The target is a VOC family protein with this sequence: MKLSTTQVWVRDQEEALSFWIDKVGFEVKEDVTIAELGNFRWLTVGPKGDDGTTIVLMAVPGQPVMDDATKSAVESLVAKGFATGLFFTTDDAQGEYDRLSAAGVEVLDKPMQQPYGLDFGFRDPSGNHYRVAQRSPIT

The starting nanobody, numbered sequentially along its chain, is: QVQLVESGGGLVQVGGSLRLSCVVSGSVTVLRRLGWYRQAPGKRREMVADIRRSGRTEYAGSVKGRFTISRDNAKKTSYLQMNNVKPEDTGVYYCRLESILDYWGQGTQVTVSS

The two are predicted to dock like this:
């Protein structure tokens, strides 16, 4: 068993796609609409040229999958940044921070040295929270 | 409504060449991983080759150096170039699209004659 795709909830799939492609610099990995699942759009993104694990940009479903109260609760948690976060690694956290900041991404803090390395956070338009870390050897 | 249609199968002499094509159509705009599989009579379906969107390829050991997989993303098409074919290459060749669902073509027959 191998992890092939991780999921984030998004308020709007086109908004999320534009963010990941135009601001984060990822590329589309799959874009398939499945008529048998009520026109469910399977939309995934990931780093350019990378064949590894992808992120599915998933719309929060309505009935019959979620009732209205459950859907609203999920959307509220996403907007507050308490749903689910992803952790990325990089060889250059300062460079990633500078690039994302210049692109207008909501960065949460300047890169700060931690015991595990240099890291910072950012948010997407839906409110999801992400961390980017440049790992350091223990010294 | 995703469909995979293979073409280019047929009769080929030992040592000859054949090119298979697979066109993907329907509600798909970006394809991640395309593959070719084959099945000989009385045998299990086996992987022949696959190609990722990056262009990275993998081959079964029995076809490495003889077969080449390629793709045209604009045409949503994968190709299998079969060179120096052997009798063991006889079988039905299937195109595969790996997605959240597993999509297969109907297959095209390749027969290698001596």
């Amino acid at each position: 068993m191998k992890l092939s795709t991780t999921q984030v909830w998004v308020r709007d799939q086109e908004e999320a796609l534009s963010f990941w492609i135009d601001k984060v610099g990822f590329e589309v990995k799959e874009d398939v609409t499945i008529a048998e699942l009520g026109n469910f759009r399977w939309l995934t993104v990931g780093p350019k040229g990378d064949d590894g694990t992808t992120i599915v940009l998933m719309a929060v479903p309505g009935q019959p999958v979620m009732d209205d109260a459950t859907k609203s609760a999920v959307e509220s948690l996403v907007a507050k940044g308490f749903a689910t976060g992803l952790f990325f690694t990089t060889d250059d956290a300062q460079g990633e921070y500078d690039r994302l900041s210049a692109a207008g991404v909501e960065v949460l803090d300047k890169p700060m040295q931690q015991p595990y390395g240099l890291d910072f956070g950012f948010r997407d338009p839906s409110g999801n929270h992400y961390r980017v870390a440049q790992r350091s050897p223990i010294t | 409504q995703v469909q995979l249609v293979e073409s280019g199968g047929g009769l080929v002499q030992v040592g000859g060449s054949l090119r298979l094509s697979c066109v993907v159509s329907g509600s798909v705009t970006v394809l991640r991983r395309l593959g070719w599989y084959r099945q000989a009579p009385g045998k299990r379906r086996e992987m022949v080759a696959d190609i990722r969107r990056s262009g990275r390829t993998e081959y079964a050991g029995s076809v490495k150096g003889r077969f080449t997989i390629s793709r045209d993303n604009a045409k949503k098409t994968s190709y299998l170039q079969m060179n120096n074919v052997k009798p063991e290459d006889t079988g039905v060749y299937y195109c595969r699209l790996e997605s959240i669902l597993d999509y297969w073509g109907q297959g095209t027959q390749v027969t290698v004659s001596s």

None of these binders has been made or tested; their structures and binding effects are all predictions.

## Mutant 1: S27M+R53F

In the S27M+R53F mutant, the predicted interaction with the target is greatly weakened. In the starting design, our first baseline, Ser27 of the binder's CDR1 loop rests against target Thr33 and hydrogen-bonds to its backbone, while Arg53 in CDR2 only grazes target Val28 and Lys29. The mutant cannot be placed reliably on the target, so its contacts are unknown and neither mutation can be singled out. Both are discarded.

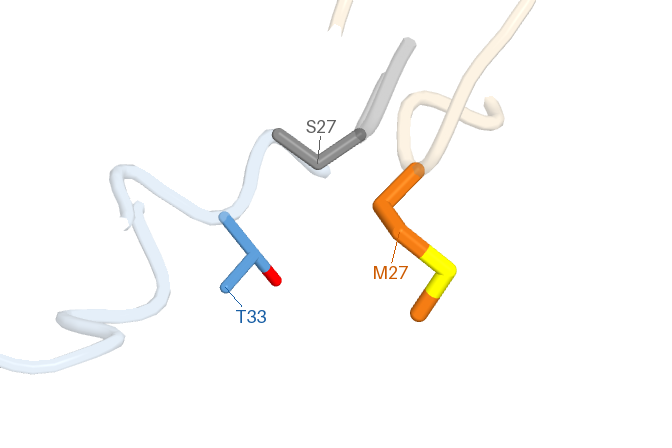
S27M beside target Thr33, with the old side chain in gray, the new one in orange and the target in blue. Each close-up shows one of several predicted models, with close polar atoms joined by dashes; the discussion ignores those that don't recur across predictions.

## Mutant 2: S99A

The predicted effect of S99A on binding, judged against the baseline, is a reduction. Ser99 in CDR3 hydrogen-bonds to target Glu30, and alanine is serine without the hydroxyl. Losing that bond is the likely cost, although the mutant yields no dependable structure to confirm it. Ser99 stays.

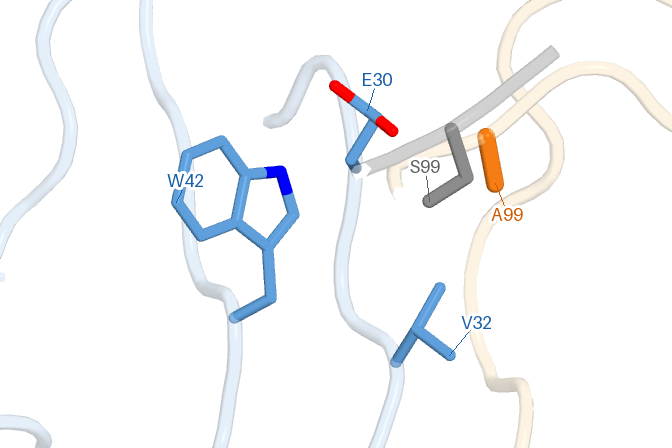
S99A with target Glu30, Val32 and Trp42.

## Mutant 3: V30L+S54T

The expected outcome of V30L+S54T for engagement of the target is a loss. Binder Val30 lies against the target strand from Val28 to Asp31 and pairs its backbone with Asp31, while binder Ser54 hydrogen-bonds to target Asp51. Both mutations add bulk, which could disturb a close fit, but the mutant's placement is too uncertain to tell. Neither is kept.

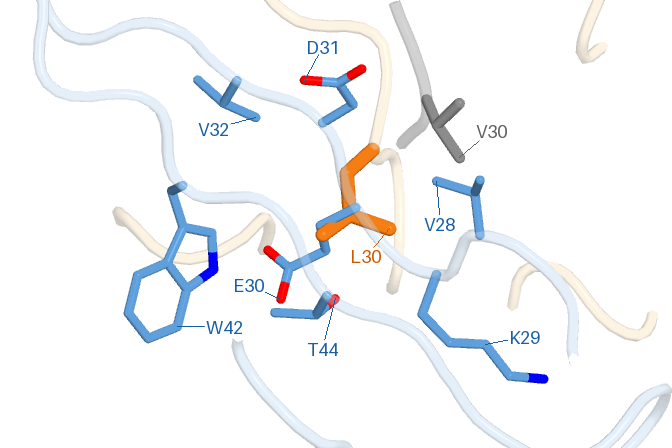
V30L laid onto the earlier design's pose, with target Val28 to Val32, Trp42 and Thr44.

## Mutant 4: R32S+R56H

In the R32S+R56H mutant, the modelled interaction is roughly preserved. Ser32 in CDR1 still touches target Glu30 but lacks the arginine's hydrogen bond to the backbone of target Gly52. In CDR2, His56 hardly reaches target Asp51, with which Arg56 forms a salt bridge. Either these bonds contribute little, as is common for polar contacts exposed to water, or the mutations offset each other. The baseline is unchanged.

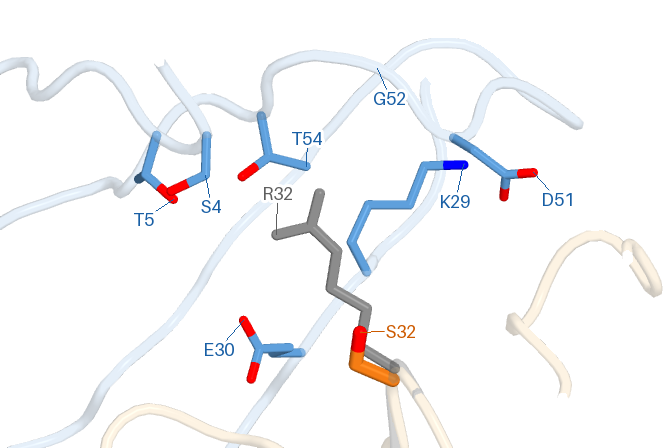
R32S with target residues including Lys29, Glu30, Asp51 and Gly52.

## Mutant 5: S99D

The computed effect of S99D on binding is a large reduction. Aspartate puts a negative charge where the serine hydroxyl bonds to target Glu30, itself negative. No reliable complex emerges, but repulsion would explain why this fares worse than simply removing the hydroxyl with alanine. The mutation is dropped.

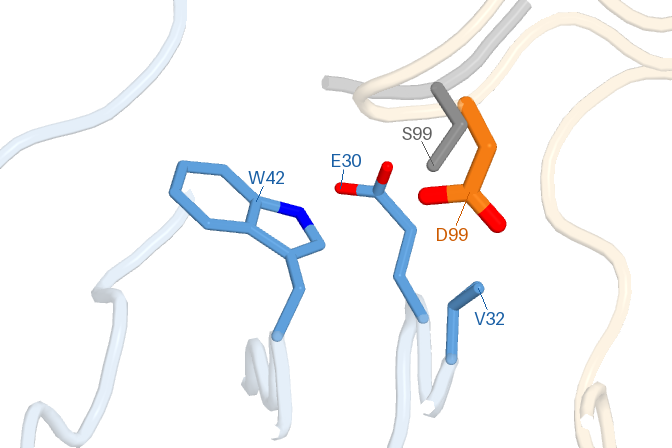
S99D with target Glu30, Val32 and Trp42.

## Mutant 6: L31I+R52K

For L31I+R52K, the predicted outcome is improved engagement. Ile31 in CDR1 brushes target Lys29 just as leucine does, and Lys52 in CDR2 sits against target Asp51 just as arginine does, keeping a positive charge beside the acid. The contacts do not explain the gain. Both mutations enter the baseline.

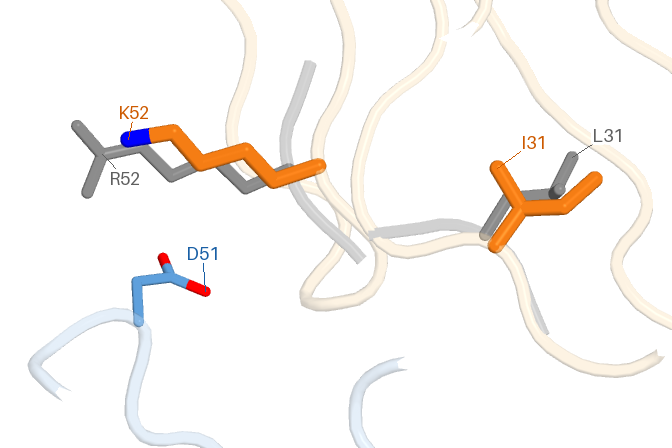
R52K and L31I with target Asp51.

## Mutant 7: S27G+R32G

In the S27G+R32G mutant, the predicted interaction is strengthened. Gly27 keeps the backbone pairing with target Thr33 but sheds serine's other contacts there. Gly32 only skims target Lys29 and Glu30, whereas Arg32 leans on Glu30 and, in this baseline, bonds to the backbones of target Asp51 and Gly52.

A design can therefore improve while losing contacts. Glycine's small size and backbone freedom may let CDR1 settle more comfortably along the target strand, though either mutation could be responsible. Both are carried forward.

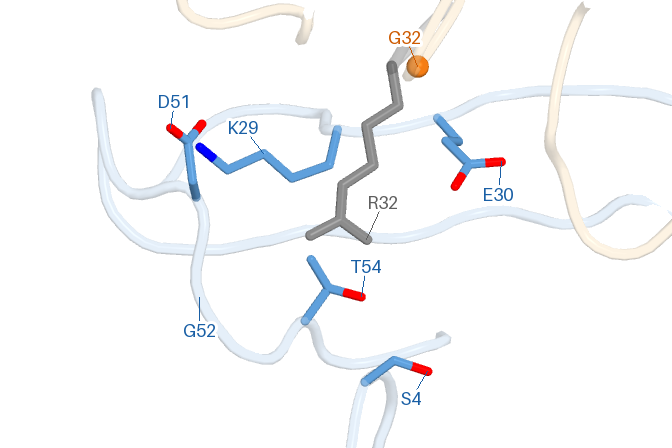
R32G with target residues including Lys29, Glu30, Asp51 and Gly52.

## Mutant 8: G32Y+R56P

Judged against the new baseline, G32Y+R56P is predicted to reduce binding sharply. Tyr32 makes fuller contact with target Glu30 than glycine does, but Pro56 gives up the salt bridge and scarcely meets target Asp51. Since the earlier His56 mutant tolerates losing that bridge, tyrosine's bulk or proline's rigid backbone may matter more. Both mutations are set aside.

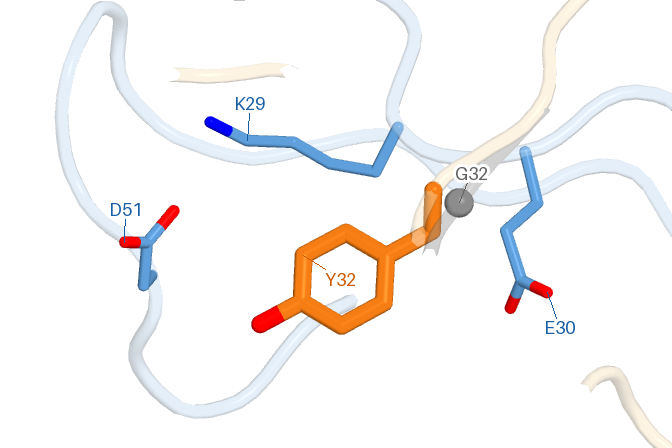
G32Y with target Lys29, Glu30 and Asp51.

## Mutant 9: V30I

The computed outcome of V30I for engagement is a loss. Ile30 keeps valine's contacts with target Val28, Glu30 and Asp31, including the backbone pairing, but over in CDR3, Leu101 loses touch with target Glu36. One extra carbon may be enough to shift how the binder sits, a reading that also fits the earlier Leu30 mutant. Val30 stays.

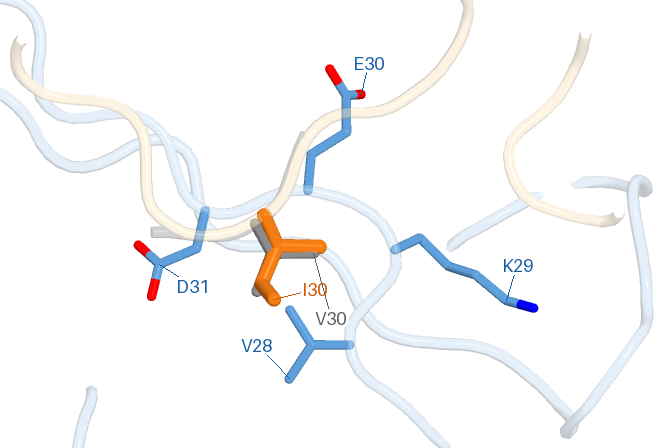
V30I with target Val28, Lys29, Glu30 and Asp31.

## Mutant 10: G27S+V28I

In the G27S+V28I mutant, the modelled interaction is weakened. Ser27 regains its additional contacts with target Thr33, and binder Ile28 lies on target Val32 as valine does. Nearby, binder Thr29 trades packing for a hydrogen bond with target Asp31, and binder Val30 picks up target Lys29, while Leu101 again parts from target Glu36. Gains in CDR1 may come at the expense of fit elsewhere. Neither mutation is retained.

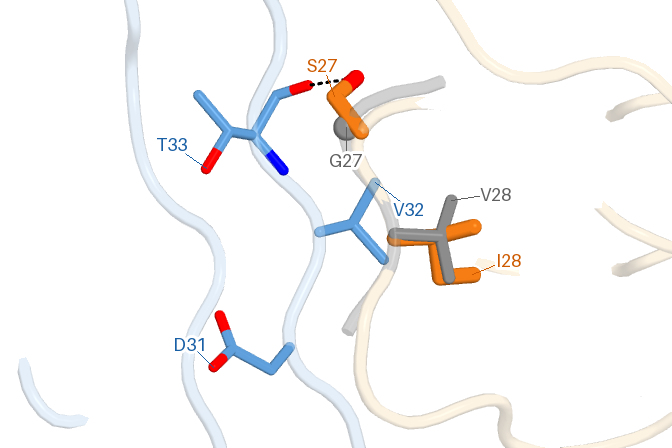
G27S and V28I with target Asp31, Val32 and Thr33.

## Mutant 11: I100R

The predicted effect of I100R on binding is an improvement. Arg100 in CDR3 rests on target Ile34 and Trp42, the same partners isoleucine has, so the contacts alone do not show why. Arginine's long stem can preserve nonpolar packing, while its positive tip may suit the tryptophan ring and this generally acidic site. I100R joins the baseline.

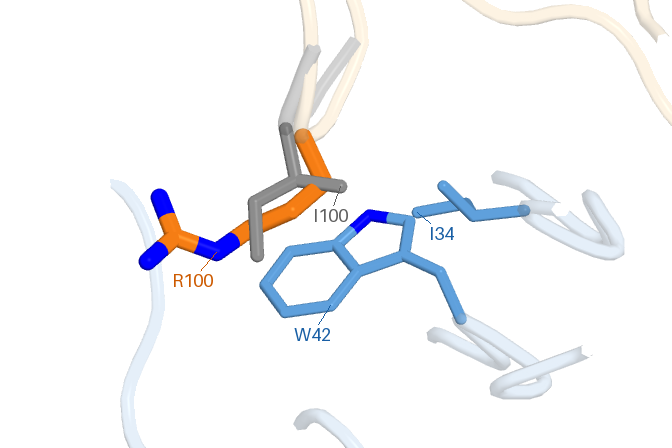
I100R with target Ile34 and Trp42.

## Mutant 12: G32Y

For G32Y alone, the expected outcome is a loss of engagement. Where glycine makes only glancing contact, Tyr32 presses against target Lys29 and Glu30, pairs its backbone with Lys29 and bonds to the backbone of target Asp51. Meanwhile, binder Arg53 loses its contact with Lys29. The ring may cost more to accommodate than its new bonds repay. Gly32 stays.

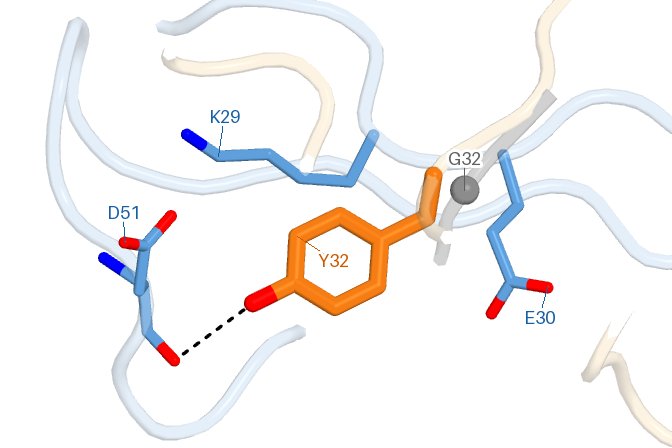
G32Y beside target Lys29, Glu30 and Asp51.

## Mutant 13: K52R

In the K52R mutant, the predicted interaction is essentially preserved. Either positive side chain lies against target Asp51, although with Arg52 the neighbouring Arg53 comes away from target Lys29. This reversal hints that L31I supplies the gain in L31I+R52K, but the baseline has since changed and L31I is not tested alone. Lys52 remains.

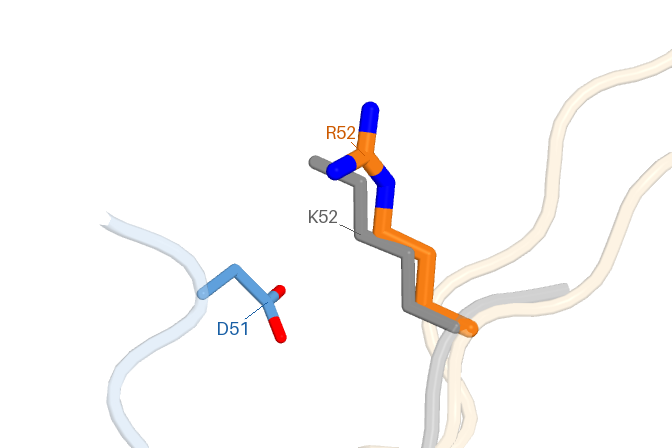
K52R with target Asp51.

## Mutant 14: G32Y+R100N

The modelled effect of G32Y+R100N on binding is a large reduction. Tyr32 makes much the same contacts as before, now also resting on target Asp51. The shorter Asn100 keeps target Trp42 and hydrogen-bonds to target Ser4, but no longer reaches Ile34. Binder Arg53 and Leu101 also lose target Lys29 and Glu36, respectively. The drop exceeds that of G32Y alone, suggesting that asparagine is a poor substitute for arginine here. Both mutations are dropped.

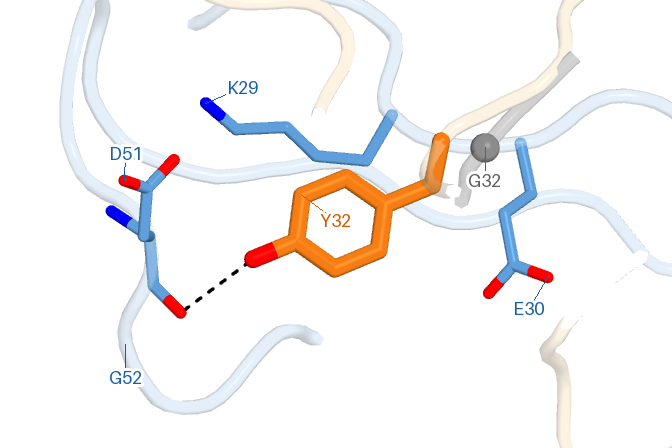
G32Y with target Lys29, Glu30, Asp51 and Gly52.

## Mutant 15: G27S+S99H

The predicted outcome of G27S+S99H for engagement is a heavy loss. Ser27 recovers its extra contacts with target Thr33, but His99 sits against target Val32 instead of bonding to Glu30, and binder Arg53 leaves target Lys29. The missing Glu30 bond fits the other results at position 99, though G27S may share the cost. The baseline stands.

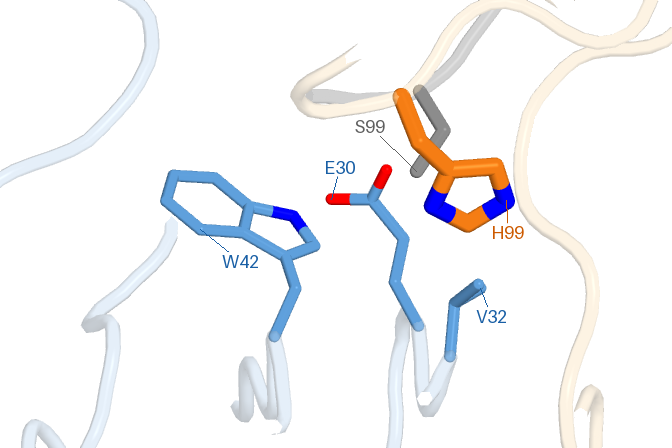
S99H with target Glu30, Val32 and Trp42.

## Mutant 16: G27W+R100F

In the G27W+R100F mutant, the computed interaction is weakened. Trp27 keeps the backbone pairing and adds packing against target Thr33 and Asn39. Phe100 reaches target Leu37 and Phe40 as well as Ile34 and Trp42, while binder Leu101 loses target Glu36. The broader aromatic contact apparently fails to make up for something given away, perhaps glycine's flexibility or arginine's charge. Neither mutation is kept.

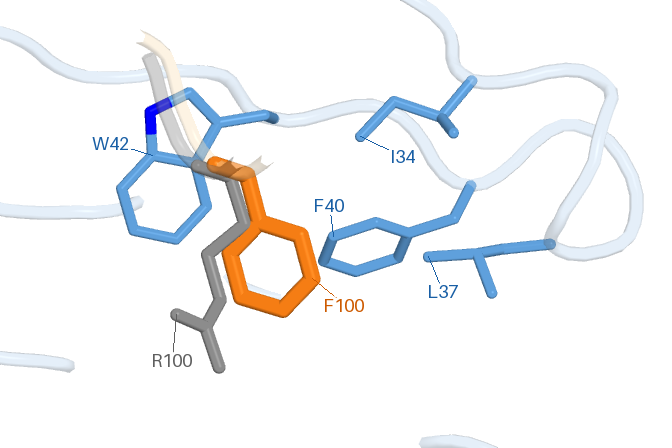
R100F with target Ile34, Leu37, Phe40 and Trp42.

## Mutant 17: R56M+S99E

Judged against the baseline, the expected effect of R56M+S99E is a steep reduction in binding. Met56 loses the salt bridge and nearly all contact with target Asp51. Glu99 lies against target Glu30 and Val32, replacing a hydrogen bond with a close approach of like charges. Binder Arg53 and Leu101 also separate from target Lys29 and Glu36. Repulsion is a plausible cause, as with S99D, but the share owed to R56M is unknown. Both mutations are discarded.

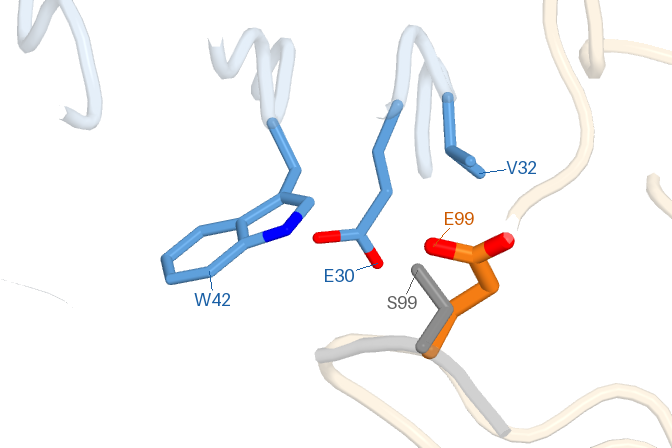
S99E with target Glu30, Val32 and Trp42.

## The design and its target

The best design carries S27G+L31I+R32G+R52K+I100R. It is predicted to bind far better than the starting nanobody, and its interface is modelled with confidence.

Its sequence is: QVQLVESGGGLVQVGGSLRLSCVVSGGVTVIGRLGWYRQAPGKRREMVADIKRSGRTEYAGSVKGRFTISRDNAKKTSYLQMNNVKPEDTGVYYCRLESRLDYWGQGTQVTVSS

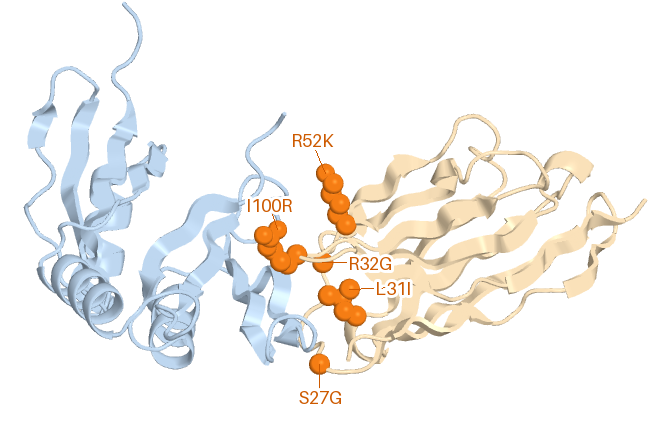
The whole final complex, with the target in pale blue, the binder in pale orange and the side chains that differ from the start as orange spheres.

The predictions favor a binder whose CDR1 runs along the target strand from Val28 to Thr33, held by backbone hydrogen bonds from binder Gly27, Thr29 and Val30, with binder Val28 resting on target Val32. Compact side chains suit this loop: valine is preferred to isoleucine at 30, and the glycines at 27 and 32 are favored as a pair. In CDR2, Lys52, Ser54 and Arg56 offer positive charge and hydrogen bonding to target Asp51. This region appears more tolerant, accepting arginine at 52 and, alongside R32S, histidine at 56.

In CDR3, the predictions favor a small hydroxyl side chain at 99 to bond with target Glu30, a long positive one at 100 over target Ile34 and Trp42, and Leu101 left in contact with target Ile34 and Glu36. They argue against an acid at 99, tyrosine at 32, extra bulk at 30, and choosing a larger side chain merely because it touches more of the target.